Researcher: An arginine sits between an isoleucine and a phenylalanine on a strand near the end of our target, the DUF5615 family PIN-like protein from a Nitrospirota bacterium.

The target sequence is MRFLVDENLPFSLTQLLREFNHDVFDVADSSLRGSPDERLWKLSARESRVIITKDLDFPFPHISPYPPGLILIRVPDFFTGEQITRLFSKALKTMNLEDLKGQIIVVSPGQIRFRPLQSK

The starting 63-residue minibinder is QPFDVREEPGPHGSTIIYIDPPNADYLEDLGPEELAELAEFLARYDAEYDRFYAEVAEILAAQ

The predicted pose of the binder on its target:
């Protein structure tokens, strides 16, 4: 599966996804570091990448076409990168990756929440 | 399954999966202050999230 990992997430999360043979665009390790979130939204839609972010400003429902999916990681500020990566690893073991398509998925301590990104 | 998983319907066509207790290893060694911060975070989080989904649902319905 193809992902875009936002710059506020730990590199260990990118490494985890690559160990599972996913194609990951890591914003922090790219020329797009510091880009506005709307630019990342458009890029992810163009390249068919599921966005992974901590930023509540996603999604942008008025900007079409949409990315294939969005994963929002919601944790308290005291969480370390290691704790975020462990949380995400557990979530990946719980969900079927095919269920990411067309979904907004919120990963938080103790729960995963799914909602269609589009009405259809 | 390696985890106790409970699914419930959520607001605006969402599905919520509760994961008990497999997330304990990332919560290990949290003190009372950090556990209180986590509880406050989760309480605020649901309200913000529901507002966000309501906005997305309205936009999609108008198309």

Modeller: That residue is the target's Arg113. Every structure and binding verdict here comes from computation, with no experimental measurement behind it. Each step is compared with the parent, the best design so far.

Researcher: What is the impact of changing the binder's Ile19 to Ala?

Modeller: Predicted binding is about the same. This shortens a hydrophobic side chain on the binder's second strand, but neither version docks convincingly, so there are no contacts to compare. The starting design remains the parent.

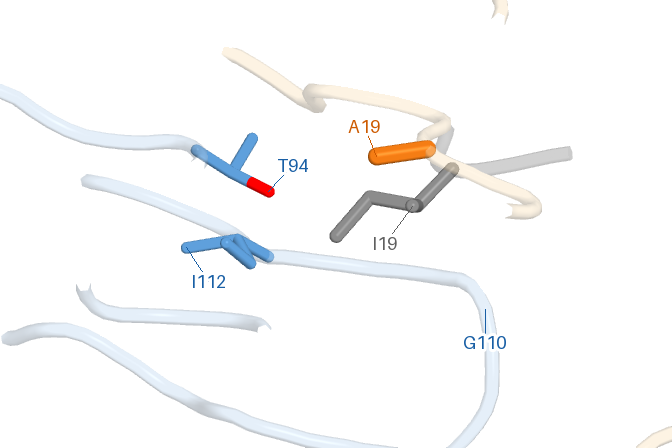
Ile19 to Ala near the target's Thr94, Gly110 and Ile112, with the old side chain gray, the new one orange and target residues blue. Dashes in these pictures mark polar contacts in a single prediction; the text goes by what most predictions agree on, which may be fewer bonds.

Researcher: Is binding impaired by Asn23 to Gly with Asp29 to Glu, both in a binder loop?

Modeller: Not at all; it's predicted to improve, and this becomes the parent. A credible complex appears, with Glu29 hydrogen-bonding to the target's Gln83 and forming a salt bridge with Arg86. Gly23 makes no lasting contact. Glutamate's longer reach and glycine's flexibility could each help, but the changes arrive together.

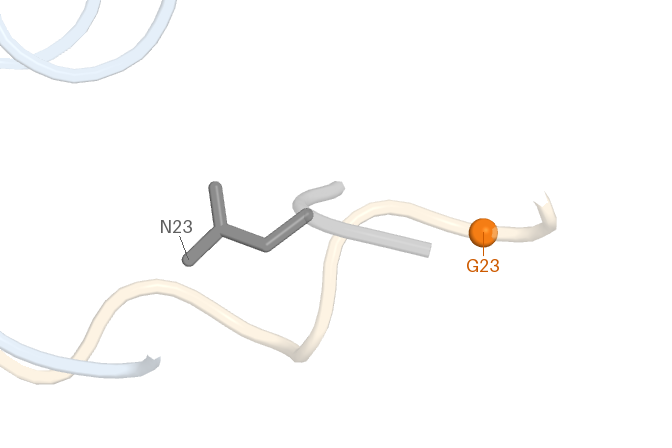
Asn23 to Gly, with the old binder laid onto the new pose and no target residue close enough to draw.

Researcher: Does Ser14 to Thr with Tyr49 to Phe sacrifice binding strength?

Modeller: No, predicted strength is roughly preserved, and the parent stays. On the strand, Thr14 rests against the target's Arg115, which serine only grazes. On the helix, Phe49 keeps the packing against the target's Arg74 and Val106 but loses Leu56 and the hydrogen bond to Arg74. The hydroxyl seems dispensable, unless threonine compensates.

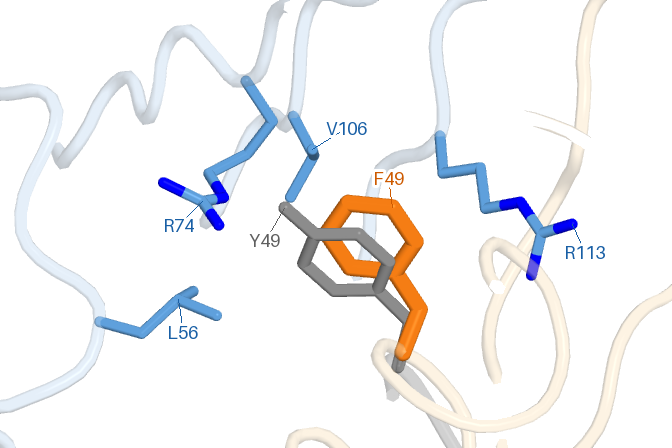
Tyr49 to Phe beside the target's Leu56, Arg74, Val106 and Arg113.

Researcher: How does Tyr45 to Ala, on the helix, affect binding?

Modeller: It is essentially unaffected in the prediction, so the change isn't kept. Tyr45 hydrogen-bonds to the target's Ser108 and lies against Ser108, Gln111 and Arg113; alanine gives all that up. The binder's Tyr49 loses its bond to Arg74 but joins Tyr53 in packing against Arg113, which may make up the difference.

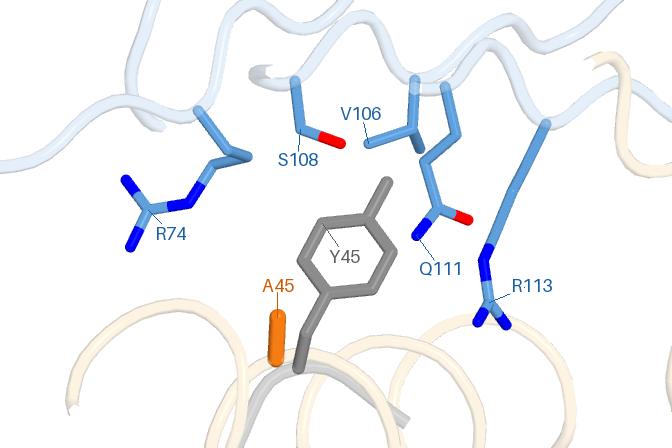
Tyr45 to Ala with the target's Arg74, Val106, Ser108, Gln111 and Arg113.

Researcher: Is binding weakened by Ser14 to Thr with Tyr45 to Gln?

Modeller: No, it's predicted to hold about level, and we keep the parent. Thr14 again meets the target's Arg115, while Gln45 finds no stable partner. The binder's Tyr49 again trades its Arg74 bond for contact with Arg113, suggesting that a neighbor can cover for the missing ring.

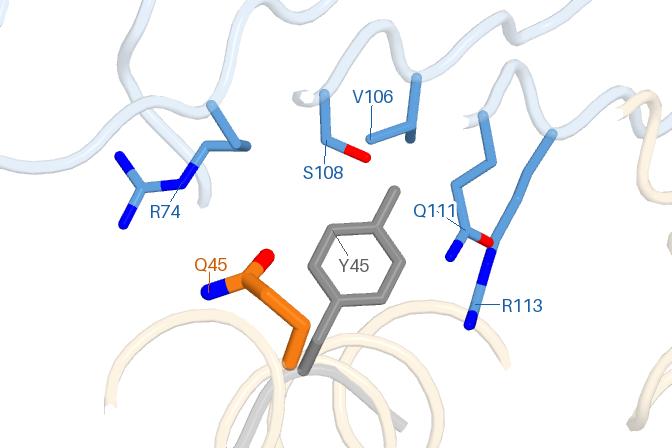
Tyr45 to Gln with the target's Arg74, Val106, Ser108, Gln111 and Arg113.

Researcher: Does Leu30 to Arg with Glu48 to His cost any strength?

Modeller: Yes, predicted strength falls sharply, and the pair is dropped. In the parent, the loop's Leu30 touches the target's Phe78, while the helix's Glu48 lies against Leu56 and forms a salt bridge with Arg74. The variant has no reliable pose. Charging a hydrophobic contact or removing the acid could each be responsible.

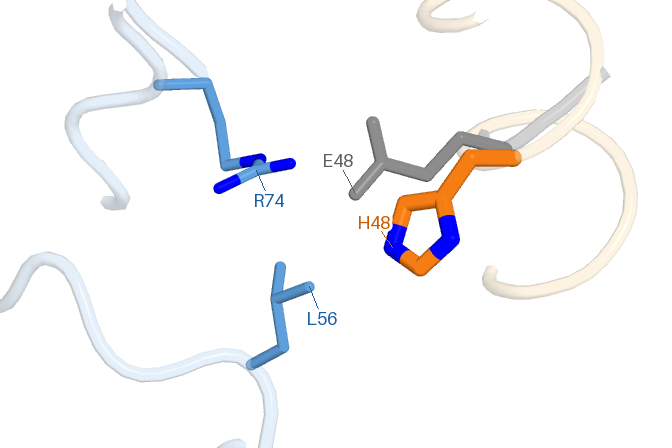
Glu48 to His beside the target's Leu56 and Arg74.

Researcher: What do Ile16 to Pro and Phe41 to Trp do?

Modeller: Predicted binding decreases, so neither is kept. Ile16 lies against the target's Gln111 and Arg113, and Phe41 against Arg74, Val75 and Pro76; afterward the placement is uncertain. Proline lacks the backbone NH used in strand pairing, and tryptophan may be too bulky for that spot on the helix.

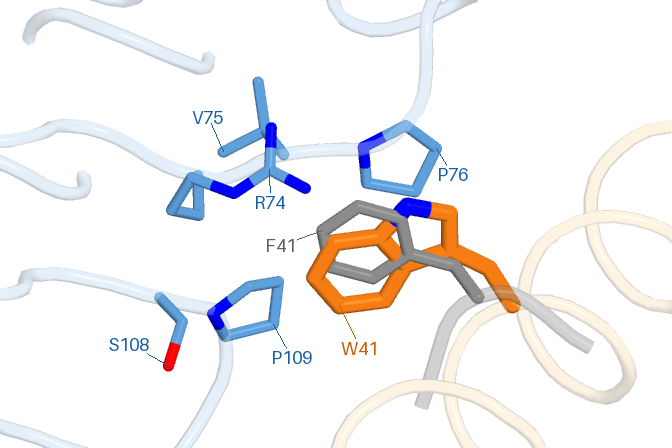
Phe41 to Trp with the target's Arg74, Val75, Pro76, Ser108 and Pro109.

Researcher: Is binding impaired by Asp46 to Met?

Modeller: Yes, it's predicted to be impaired, and the parent stands. Asp46 reaches from the helix to form a salt bridge with the target's Arg113. Methionine cannot pair with that charge, and no dependable complex emerges. Since this is a lone change, it points directly to the value of aspartate here.

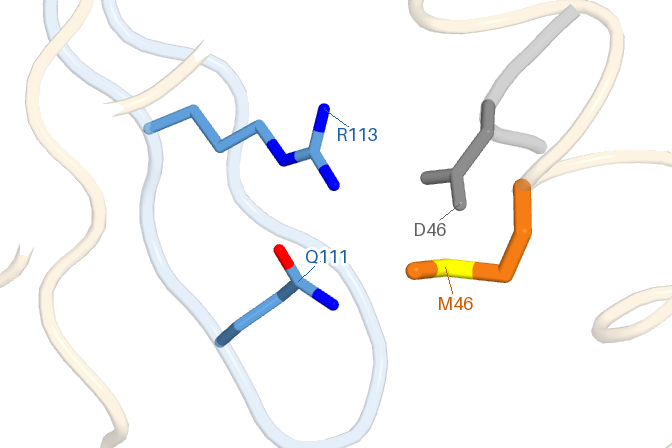
Asp46 to Met beside the target's Gln111 and Arg113.

Researcher: Is strength sacrificed by Phe3 to Ile with Phe52 to Ile?

Modeller: Yes, the model favors the parent, which stays. Phe3 has no consistent target contact, whereas Phe52 sits against the target's Leu56, Leu72 and Ile104. The variant has no settled pose. Isoleucine may underfill that hydrophobic patch, though an effect of position 3 can't be excluded.

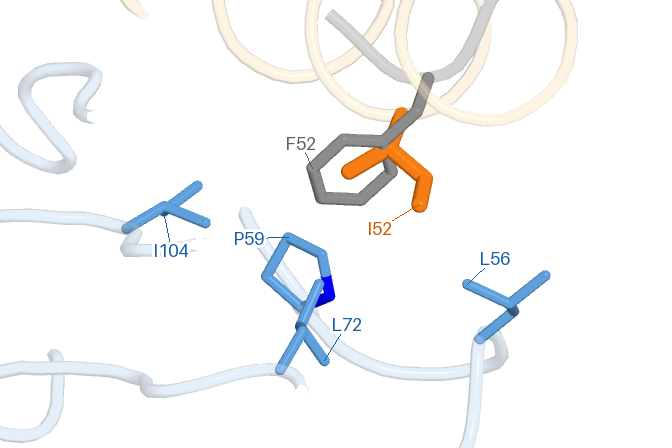
Phe52 to Ile among the target's Leu56, Pro59, Leu72 and Ile104.

Researcher: What is the effect of Gly13 to Tyr with Asp46 to Glu?

Modeller: Expected binding decreases, and both are discarded. The loop's Gly13 just brushes the target's Arg115 and Pro116, and Asp46 pairs with Arg113; the variant cannot be placed reliably. Glutamate keeps the charge, so either its extra length matters or tyrosine disturbs the loop, perhaps both.

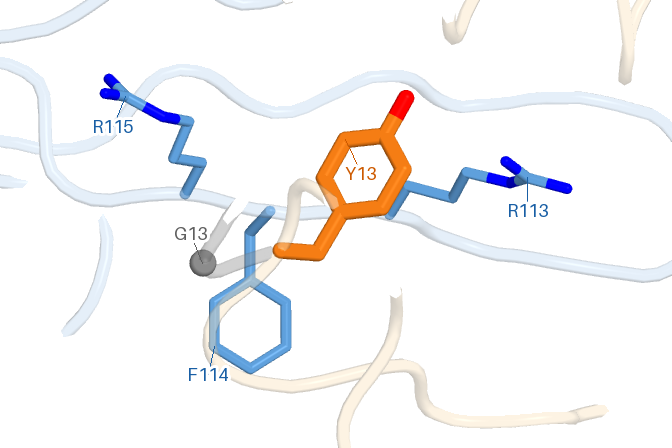
Gly13 to Tyr, with the variant laid onto the earlier design's pose, near the target's Arg113, Phe114 and Arg115.

Researcher: Does binding suffer from Tyr26 to Phe with Tyr45 to Ala?

Modeller: Not at all; it's predicted to be greatly enhanced, giving a new parent. Tyr26 touches the target's Phe79 and Pro109, whereas Phe26 nestles against Phe79, Gln83, Arg86 and Leu87. Ala45 gives up tyrosine's contacts and only skims Gln111. Nearby, the binder's Gly23 gains a backbone hydrogen bond with Pro109, and Asp25 meets Lys90.

Tyr45 to Ala alone makes little difference, which suggests Phe26 drives the gain, though the two may cooperate. Without a hydroxyl to accommodate, the ring can presumably settle against the target's helix.

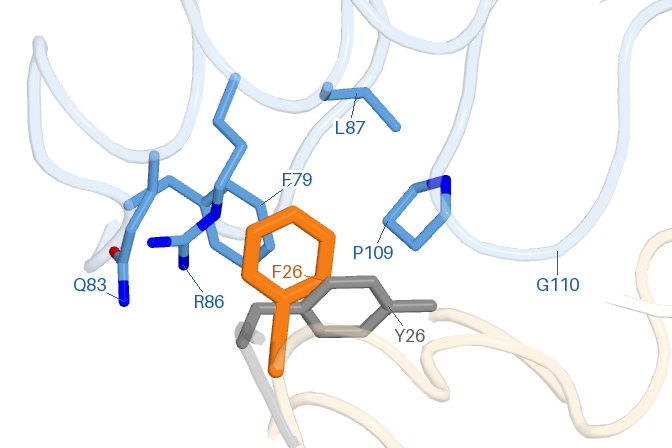
Tyr26 to Phe with the target's Phe79, Gln83, Arg86, Leu87, Pro109 and Gly110.

Researcher: Does Glu55 to Arg with Ile59 to Leu give up strength?

Modeller: Yes, a great deal in the prediction, so the parent stays. Glu55 has no regular partner, while Arg55 hydrogen-bonds to the target's backbone at Leu56 and Phe58. Position 59 touches Pro61 either way. Far from these helix changes, however, the binder's Gly23 and Asp25 lose Pro109 and Lys90. A local gain may come at the cost of the overall fit.

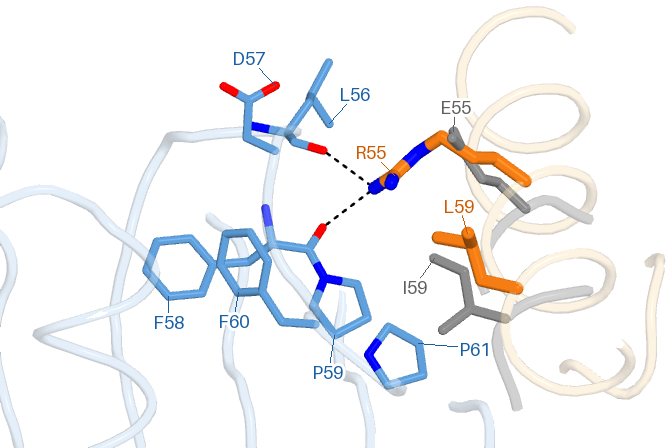
Glu55 to Arg and Ile59 to Leu beside the target's stretch from Leu56 to Pro61.

Researcher: What impact do Leu38 to Tyr and Asp50 to Phe have?

Modeller: Predicted binding drops steeply, and neither is carried forward. On the parent's helix, Leu38 fits against the target's Pro76 and Pro109, and Asp50 forms another salt bridge with Arg113. No trustworthy pose remains. Crowding the prolines and losing the charge pair are both plausible causes.

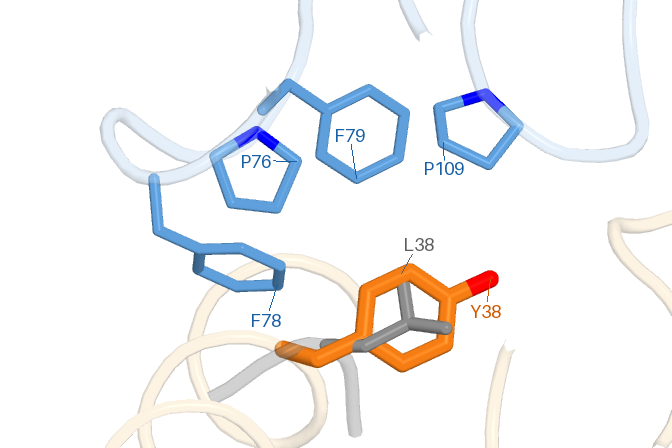
Leu38 to Tyr with the target's Pro76, Phe78, Phe79 and Pro109.

Researcher: Is binding impaired by Phe3 to Met with Asp46 to Arg?

Modeller: Yes, severely in the model, so both are dropped. In this parent, Phe3 touches the target's Lys90, and Asp46 bonds with Gln111 and Arg113. The variant has no convincing pose. Arg46 would face another positive charge, a likely penalty, although position 3 may contribute.

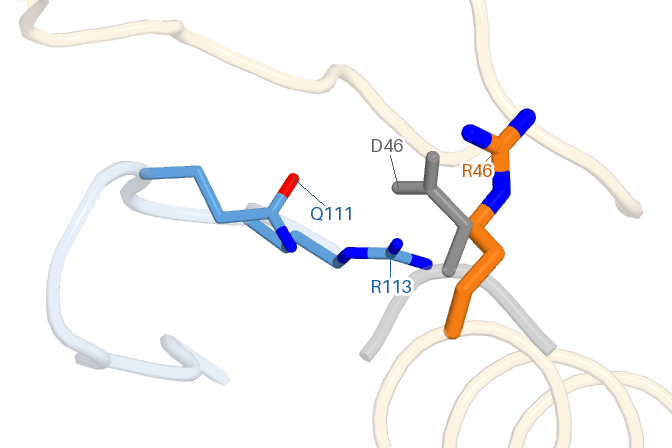
Asp46 to Arg beside the target's Gln111 and Arg113.

Researcher: Do Glu34 to Arg and Leu42 to Ile sacrifice strength?

Modeller: Yes, the predicted loss is large, and the parent holds. Position 34 touches the target's Phe78 either way, and Ile42 packs against Pro109, which leucine only brushes. But the binder's Gly23 loses its bond to Pro109, Phe26 loses Leu87, and Thr15 loses Phe114. Reversed charge or beta-branching in the helix might shift the fit.

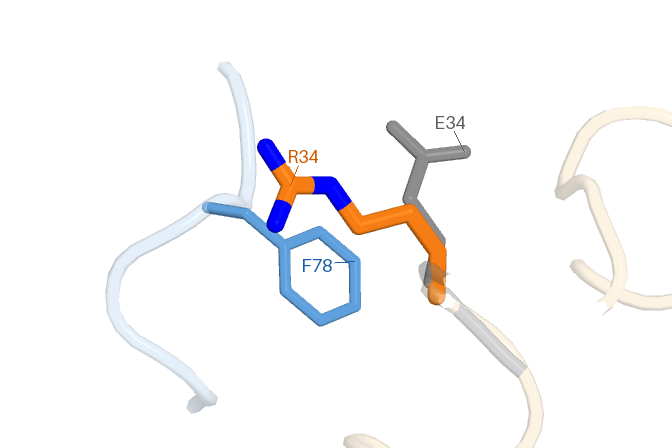
Glu34 to Arg beside the target's Phe78.

Researcher: How does binding respond to Phe26 to Tyr with Glu34 to Arg?

Modeller: It is predicted to fall a long way, so the parent is retained. Tyr26 returns to the target's Phe79 and Pro109, leaving Gln83, Arg86 and Leu87, and the binder's Gly23 and Asp25 lose their partners. That fits a preference for phenylalanine. Yet Arg34, still touching Phe78, also appears in the previous step and may share the blame.

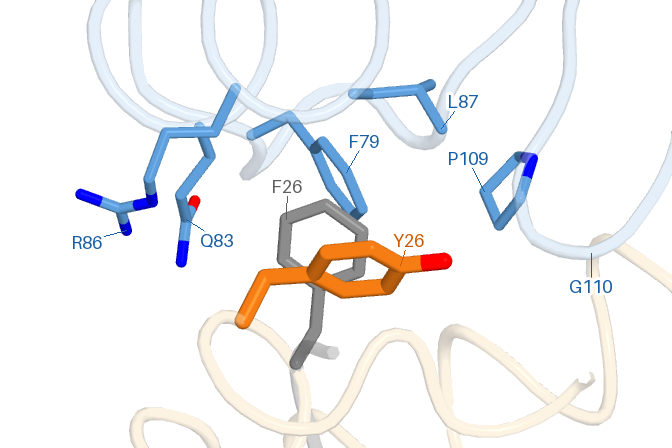
Phe26 to Tyr with the target's Phe79, Gln83, Arg86, Leu87, Pro109 and Gly110.

Researcher: Is binding harmed by Glu48 to Arg with Gln63 to Asp?

Modeller: Yes, predicted binding is far weaker, and neither stays. Glu48 pairs with the target's Arg74, and the terminal Gln63 hydrogen-bonds to Tyr66; the variant has no well-defined placement. Repulsion from Arg74 is plausible. With the histidine result, this suggests position 48 wants an acid, though neither step changes it alone.

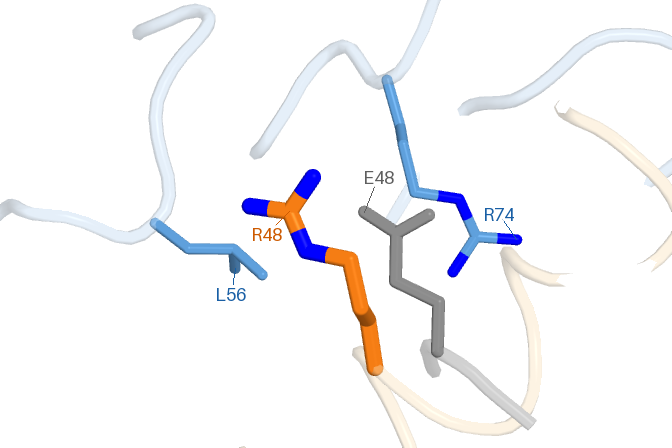
Glu48 to Arg beside the target's Leu56 and Arg74.

Researcher: Does Tyr18 to Arg sacrifice binding strength?

Modeller: No, predicted strength improves, and this becomes the parent. Tyr18, on the second strand, packs against the target's Gln111. Arg18 instead lies near Arg113, where like charges would ordinarily repel. The contacts don't explain the gain.

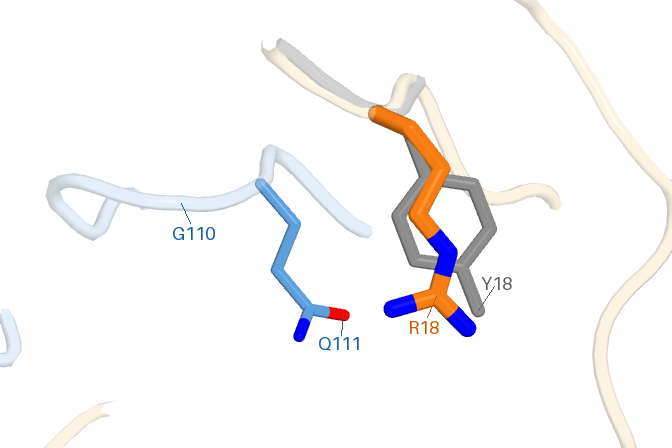
Tyr18 to Arg near the target's Gly110 and Gln111.

Researcher: Which design comes out best overall?

Modeller: That one, with a confidently modelled interface and far better predicted binding than the start. It carries Tyr18 to Arg, Asn23 to Gly, Tyr26 to Phe, Asp29 to Glu and Tyr45 to Ala.

Its sequence is QPFDVREEPGPHGSTIIRIDPPGADFLEELGPEELAELAEFLARADAEYDRFYAEVAEILAAQ

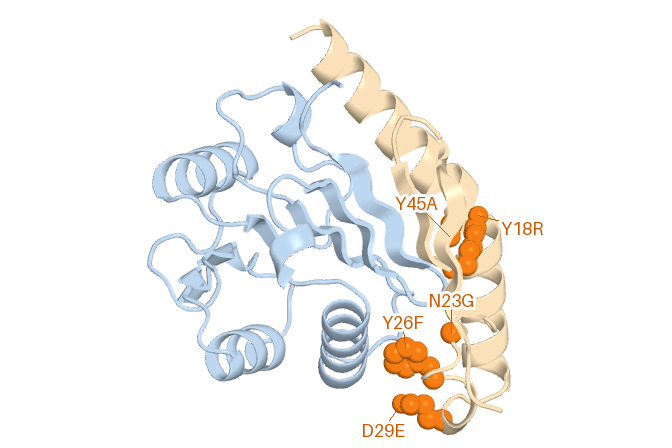
The whole final complex, with the target pale blue, the binder pale orange and side chains that differ from the start as orange spheres.

Researcher: So what does this target want from a binder?

Modeller: The predictions favor acids facing its basic residues: the binder's Asp46 and Asp50 at Arg113, Glu48 at Arg74, Glu29 at Arg86 and Asp25 at Lys90. They also favor backbone pairing, with the binder's Thr15, Ile17 and Ile19 bonding to the target's Phe114, Ile112 and Gly110, and Gly23 to Pro109.

Hydrophobic side chains carry much of the rest. The binder's Phe26 sits against Phe79 and Leu87, Leu30 against Phe78, Leu38 and Phe41 against Pro109, and Phe52 against Leu56, Leu72 and Ile104. Its Tyr49 and Tyr53 cover Val106 and Arg113. Position 45 can be small, and arginine is favored at 18.

The predictions argue most directly against replacing Asp46. On the evidence of paired changes, they also discourage removing the acids at 34, 48 and 50, putting proline in the pairing strand, restoring the hydroxyl at 26, enlarging residues 38 and 41, or shrinking Phe52.